# Fitting a helical minibinder to a BlaI/MecI/CopY family regulator

The site on this BlaI/MecI/CopY family transcriptional regulator from Actinomycetota poses a mixed chemical problem: its helices expose nonpolar side chains among acidic and basic ones. A partner has to cover the former while accommodating charges that are costly to strip of water. All structures and outcomes here are computed predictions, and no binding was measured.

Target sequence: MEKESRTRKRSKKLGINGLSTLEADILDIVWQHKKITVREVHETMLEEGYIPYTTVMAAMNNMSQKGLLKQNKDGKAYVYSASISRDNTAKAIVDSVVNRILGGVSTPLVSHLLKLKSNDDVEKLLELKKQLNK

Starting binder: SEEFEEEFDRLLRRYRRAVESGASIFERAQIIRRMFRLVEREYRENPDSQAVRNSLLIILPLIEAILEKLEENQ

The two are predicted to dock like this:
């Protein structure tokens, strides 16, 4: 049981690159509570527009497996809390943007900037990435 | 494209309003990510677009501002 939880944490550190809008909205709700159920998250999200309960439930279970949420039993119900802070999530979001600009697997946007011959732009990107690695 | 520039400008205004209202670093970072996703889409459709370059030049200082706020919070 704990092996699966530790494995999810370790294997999901790099998943921040794929933090969906749905996942971000769920985290924003969860951070406002010490613990919260899928039902309560769903009710909150319905205030902003229709979303199926099963969609929210699946997302929160997946987020728990990815290490973004902690799932615990509180009586007969599962409750969730955030495993990552607002600040660390914000850092991961901007790190993802910088990595994609630098072209992790390929460098299409950096190559575009280099074609325009503005070395200041590339130097700024490298400086930002260095700051993110601190 | 003109549609891209309009969408990007709307997000930039949303970002500026978020800063003025004291929105969290997380909320600001989410807007930056949305702006960047528009840039990626435009780049794929129009790889030689000057609008892509101009938009990236706007995003970089916003990212720097986020990192500065994160360092202040440590």

The 74-residue binder meets the target with its second and third helices. Each trial makes swaps in the binder and is compared with the baseline, the best design so far.

## 1. Q30M

Binder Gln30, on helix 2, rests against target Ile93. Placed in the starting design, Q30M shifts predicted binding favorably and gives a new baseline. Methionine keeps Ile93 and also reaches target Ala24, probably suiting these nonpolar neighbors better than an amide does.

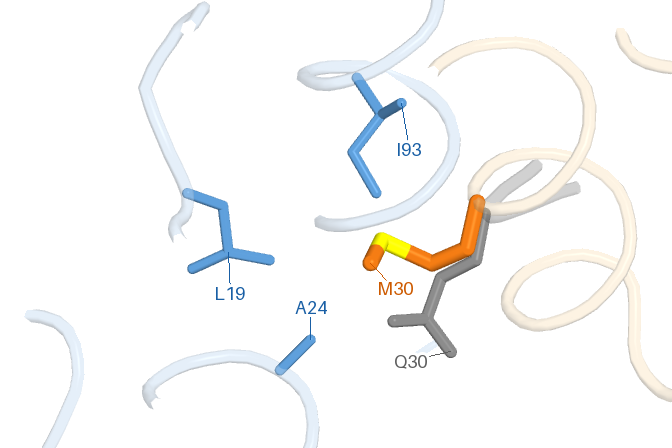
Q30M beside target Leu19, Ala24 and Ile93, with the old side chain gray, the new one orange and target residues blue. Here and below, any dashes link polar atoms that lie close in one sampled model; a bond that most other predictions lack is treated as absent in the text.

## 2. L67V

Binder Leu67, on helix 3, contacts target Leu128, Gln131 and Leu132. The model suggests that L67V barely affects recognition, so the baseline stands. Valine keeps the same partners, and leucine's extra length seems dispensable.

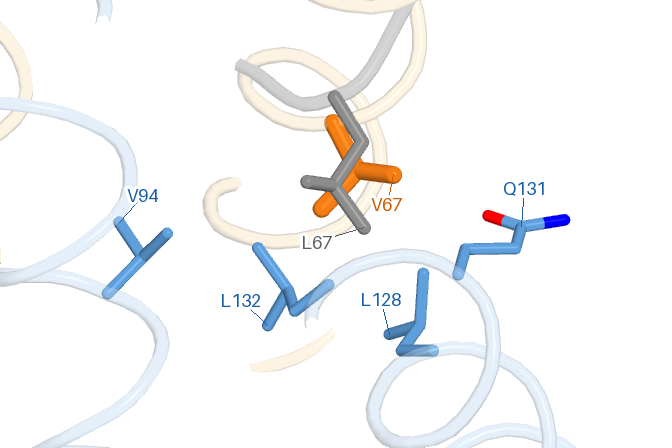
L67V with target Val94, Leu128, Gln131 and Leu132.

## 3. F36I and E64L

Binder Phe36, on helix 2, covers target Val97, Arg100, Ile101 and Leu109, while Glu64, on helix 3, pairs with target Lys124 and touches Leu128. This variant is predicted to bind far worse and is dropped. Ile36 misses Leu109, and Leu64 trades the salt bridge for contact with target Gln131. Either loss could contribute.

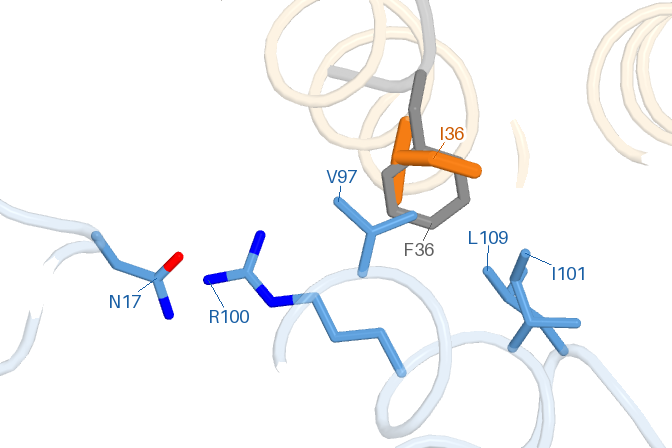
F36I with target Val97, Arg100, Ile101 and Leu109.

## 4. F36A and R53K

Binder Phe36 is swapped again, along with Arg53 on helix 3, which touches target Leu116 and hydrogen-bonds through its backbone to His112. The predicted verdict is an impaired binder, so neither swap is kept. The pose shifts, Ala36 retains only target Val97, and Lys53 has no lasting partner. Removing the ring plausibly leaves nonpolar surface uncovered, though the swaps cannot be separated.

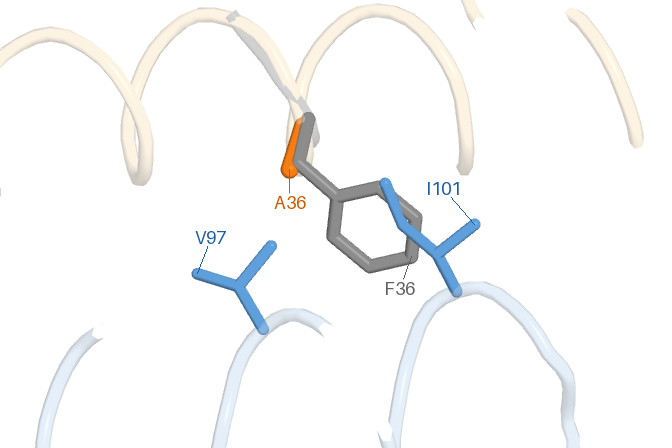
F36A near target Val97 and Ile101, with the old binder laid onto the new pose.

## 5. E27R

Binder Glu27, on helix 2, has no consistent target contact. The E27R change helps predicted binding and joins the baseline. Arginine lies against target Ala24 and forms salt bridges with Asp25 and Asp28. Offering a positive charge to this acidic patch is the likely benefit.

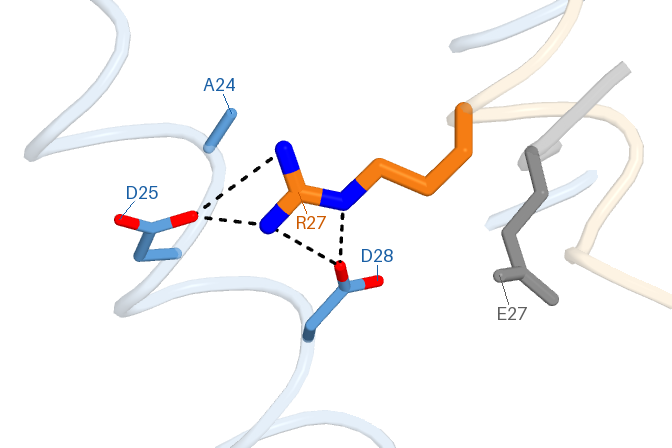
E27R with target Ala24, Asp25 and Asp28.

## 6. R37Q and L67E

Binder Arg37, on helix 2, hydrogen-bonds to the backbone of target Asn17, and Leu67 lies against target Leu128, Gln131 and Leu132. Together, the swaps leave predicted binding where it was and are not adopted. Gln37 loses the hydrogen bond, and Glu67 gives up its packing and sits near the like-charged target Asp95. The contacts do not explain why this costs so little.

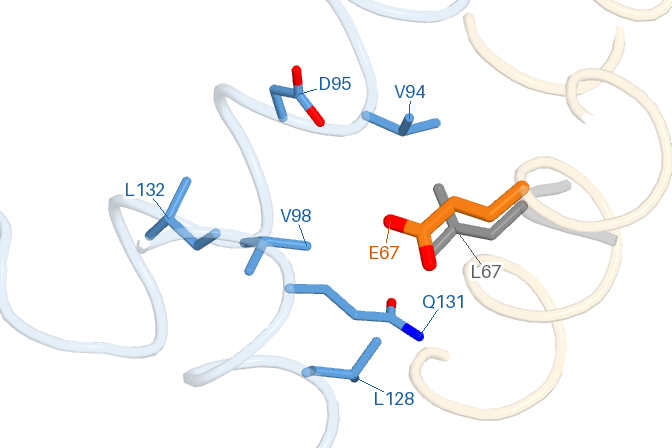
L67E with target Val94, Asp95, Leu128 and Leu132.

## 7. F26T

Binder Phe26, on helix 2, nestles among target Leu19, Ala24, Asp28, Trp31, Arg86, Thr89 and Ile93. The model suggests that F26T hinders recognition, so phenylalanine stays. Threonine keeps Trp31 and Thr89 and hydrogen-bonds to the Arg86 backbone, which apparently cannot replace the ring's broad packing.

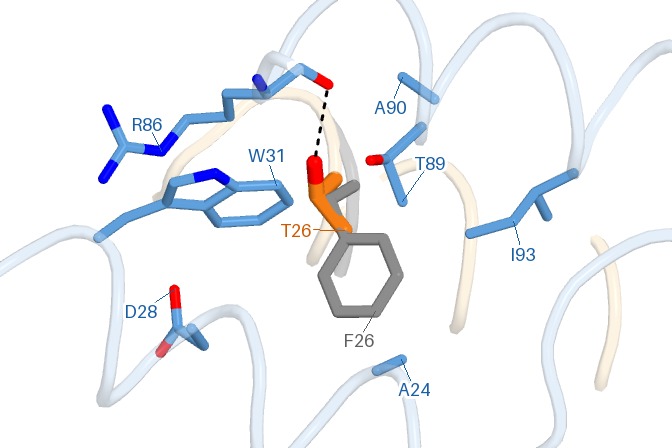
F26T with target Trp31, Arg86, Thr89 and Ile93.

## 8. R53Y and E71D

On helix 3, binder Arg53 contacts target His112 and Leu116, and Glu71 grazes target Lys134. This variant is expected to bind about as well, and the baseline holds. Tyr53 settles against target Leu113, Leu116 and Lys117, while Asp71 finds no regular partner. Neither original side chain appears essential.

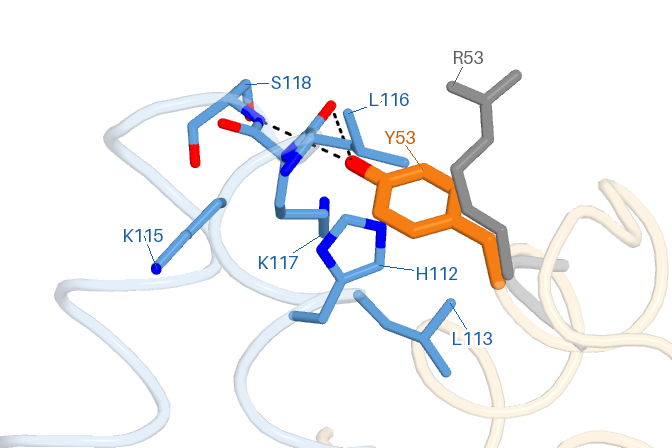
R53Y with target His112, Leu113, Leu116 and Lys117.

## 9. A29V

Binder Ala29, on helix 2, sits against target Ala90 and Ile93. The computed verdict on A29V is an equivalent binder, so alanine remains. Valine adds target Val94, but binder Ile25, Met30 and Ile63 each lose a contact, perhaps cancelling the gain.

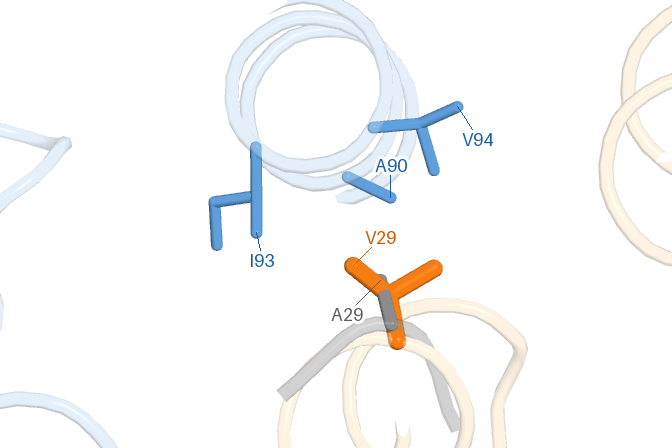
A29V with target Ala90, Ile93 and Val94.

## 10. F26A and L60W

Binder Phe26 occupies its niche between target Trp31 and Ile93, and Leu60, on helix 3, touches target Leu125. The double change hurts predicted binding badly and is discarded. Ala26 keeps only target Trp31, Arg86 and Thr89, while Trp60 adds target Ile101 and Leu128. Trial 7 makes the missing ring a suspect, but tryptophan's bulk may also contribute.

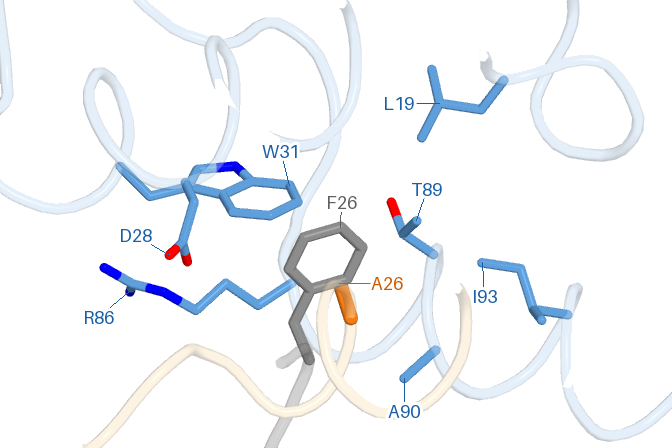
F26A with target Leu19, Trp31, Arg86, Thr89 and Ile93.

## 11. Y43K and L57Q

Binder Tyr43, on helix 2, leans on target Pro108 and Leu109, and Leu57, on helix 3, meets target Leu116 and Asp121. The pair shifts predicted binding favorably, and both are carried forward. Neither new residue holds a target contact. Binder Leu67 gains target Val94, but other helix 3 contacts disappear, including the Glu64 salt bridge, so the contacts offer no clear explanation.

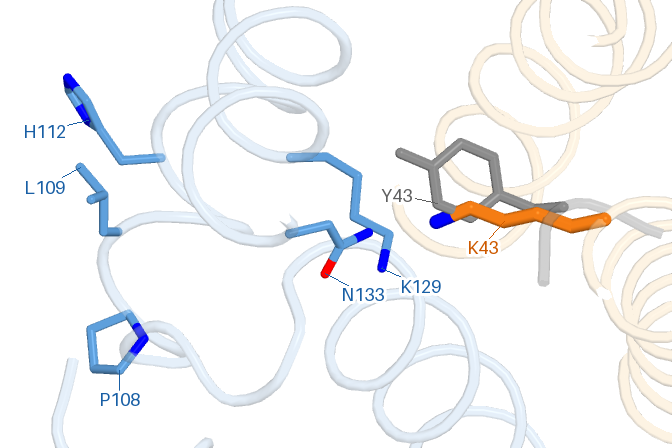
Y43K with target Pro108, Leu109 and His112.

## 12. I25L and R33D

On helix 2, binder Ile25 touches target Ala90, while Arg33 lies on target Ile93 and Val97 and hydrogen-bonds to the backbone of Ile16, Asn17 and Leu19. The model suggests that the pair enhances recognition, and both enter the baseline. The pose shifts, and Leu25 only brushes target Asp87 and Ala90. Asp33 keeps the packing and exchanges those hydrogen bonds for a salt bridge with target Arg100. Charge pairing is a plausible cause, though neither swap is tested alone.

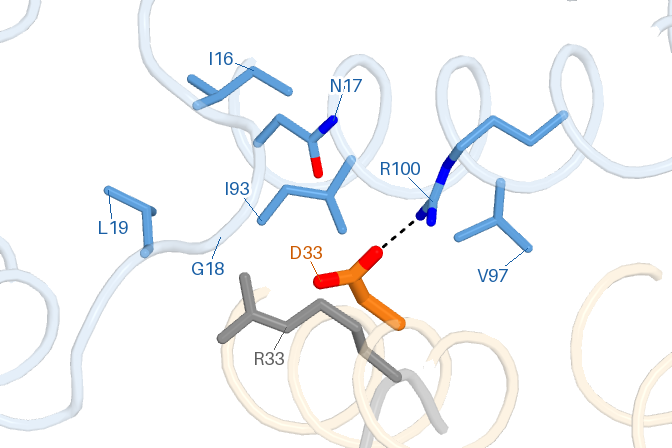
R33D with target Asn17, Leu19, Ile93, Val97 and Arg100.

## 13. R27H and R37T

Binder Arg27 bridges target Asp25 and Asp28 and both touches Ala24 and hydrogen-bonds to its backbone. Binder Arg37 hydrogen-bonds to target Asn17, close to the like-charged Arg100. This variant is predicted to bind much worse and is set aside. His27 reaches only Asp28, through packing and a hydrogen bond, and Thr37 just skims Arg100. Histidine is short and mostly uncharged, so the lost salt bridges probably matter, although Thr37 may share the cost.

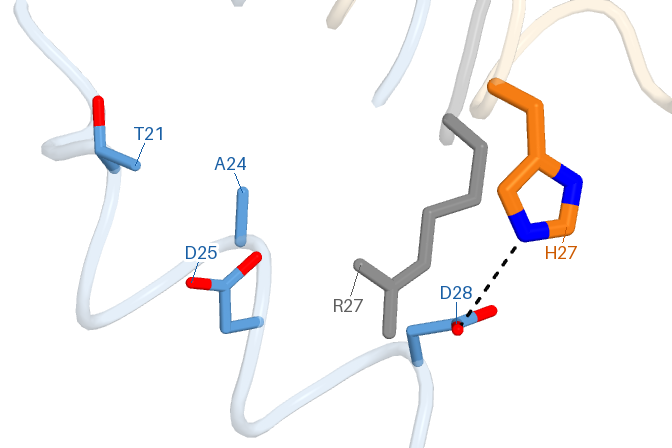
R27H with target Thr21, Ala24, Asp25 and Asp28.

## 14. A29F and Q57I

Binder Ala29 fits against target Ala90 and Ile93, while Gln57 has no settled partner. The predicted verdict is a severely impaired binder, and the baseline is unchanged. The complex cannot be placed reliably, so new contacts are unknown. A ring may be too large where valine was tolerated, but Q57I cannot be excluded as a cause.

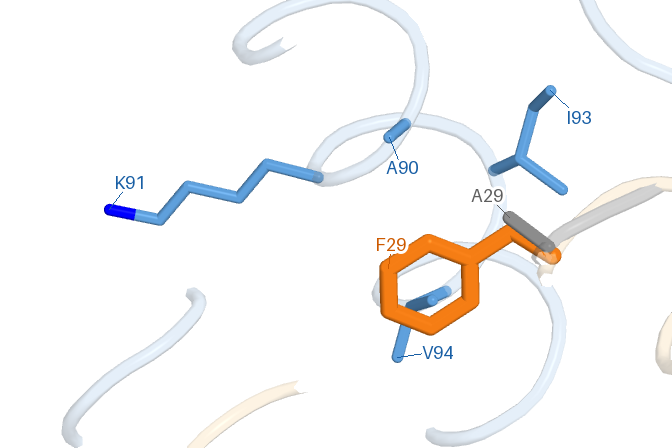
A29F near target Ala90, Ile93 and Val94, with the variant laid onto the earlier design's pose.

## 15. E64K

Binder Glu64 now makes only glancing contact with target Lys117. The E64K change is about neutral for predicted binding and is not kept. Lysine forms no persistent contact, suggesting that charge here matters little in this pose.

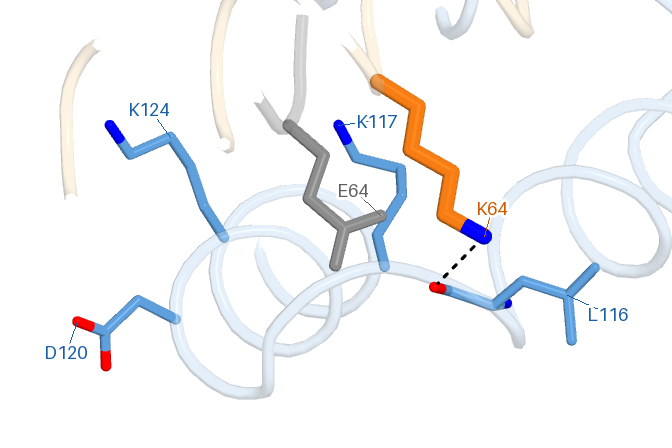
E64K with target Lys117, Asp120 and Lys124.

## 16. R27L

Binder Arg27 engages target Ala24, Asp25 and Asp28. Placed in the baseline, R27L shifts predicted binding sharply for the worse and is rejected. Leucine holds none of these partners, and binder Arg37 loses its hydrogen bond to target Asn17. This lone swap supports the inference that the acidic patch calls for a long, positive side chain.

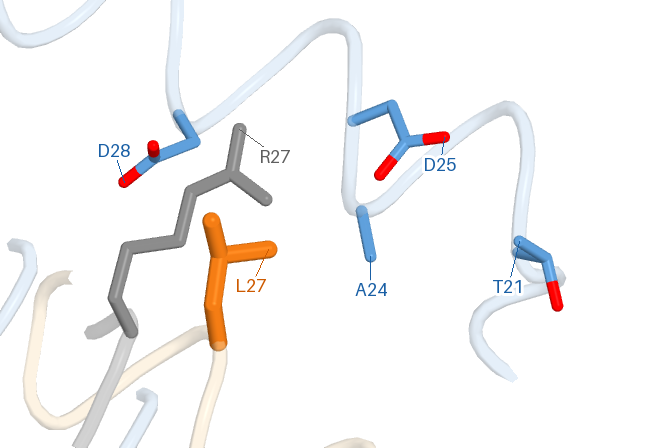
R27L with target Thr21, Ala24, Asp25 and Asp28.

## What this target wants

The best design comes from trial 12 and carries I25L, E27R, Q30M, R33D, Y43K and L57Q. It is predicted to bind far better than the start, with a confidently modelled interface.

Final binder: SEEFEEEFDRLLRRYRRAVESGASLFRRAMIIDRMFRLVEREKRENPDSQAVRNSLQIILPLIEAILEKLEENQ

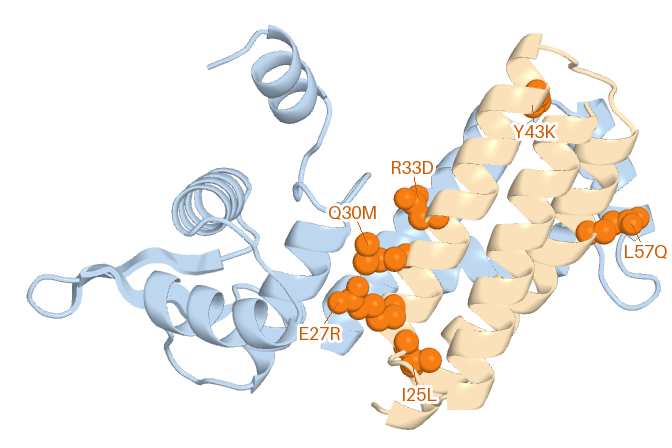
The final complex, with the target pale blue, the binder pale orange and side chains that differ from the start as orange spheres.

The predictions favor a binder anchored by helix 2, with Phe26 between target Trp31 and Ile93, Arg27 against target Asp25 and Asp28, and nonpolar Met30 beside target Leu19 and Ala24. Paired swaps give more tentative support to Phe36 over target Val97 and Ile101, a small residue at binder position 29, and Asp33 facing target Arg100.

Helix 3 adds nonpolar packing, with binder Leu56, Leu60, Ile63 and Ile66 meeting target Leu109, Leu113, Val98 and Val94, respectively. Binder positions 53, 64, 67 and 71 appear more tolerant, and polar residues serve at 43 and 57. The predictions argue against shrinking the ring at 26 or removing the positive charge at 27 and, less firmly, against shrinking 36 or putting a bulky ring at 29.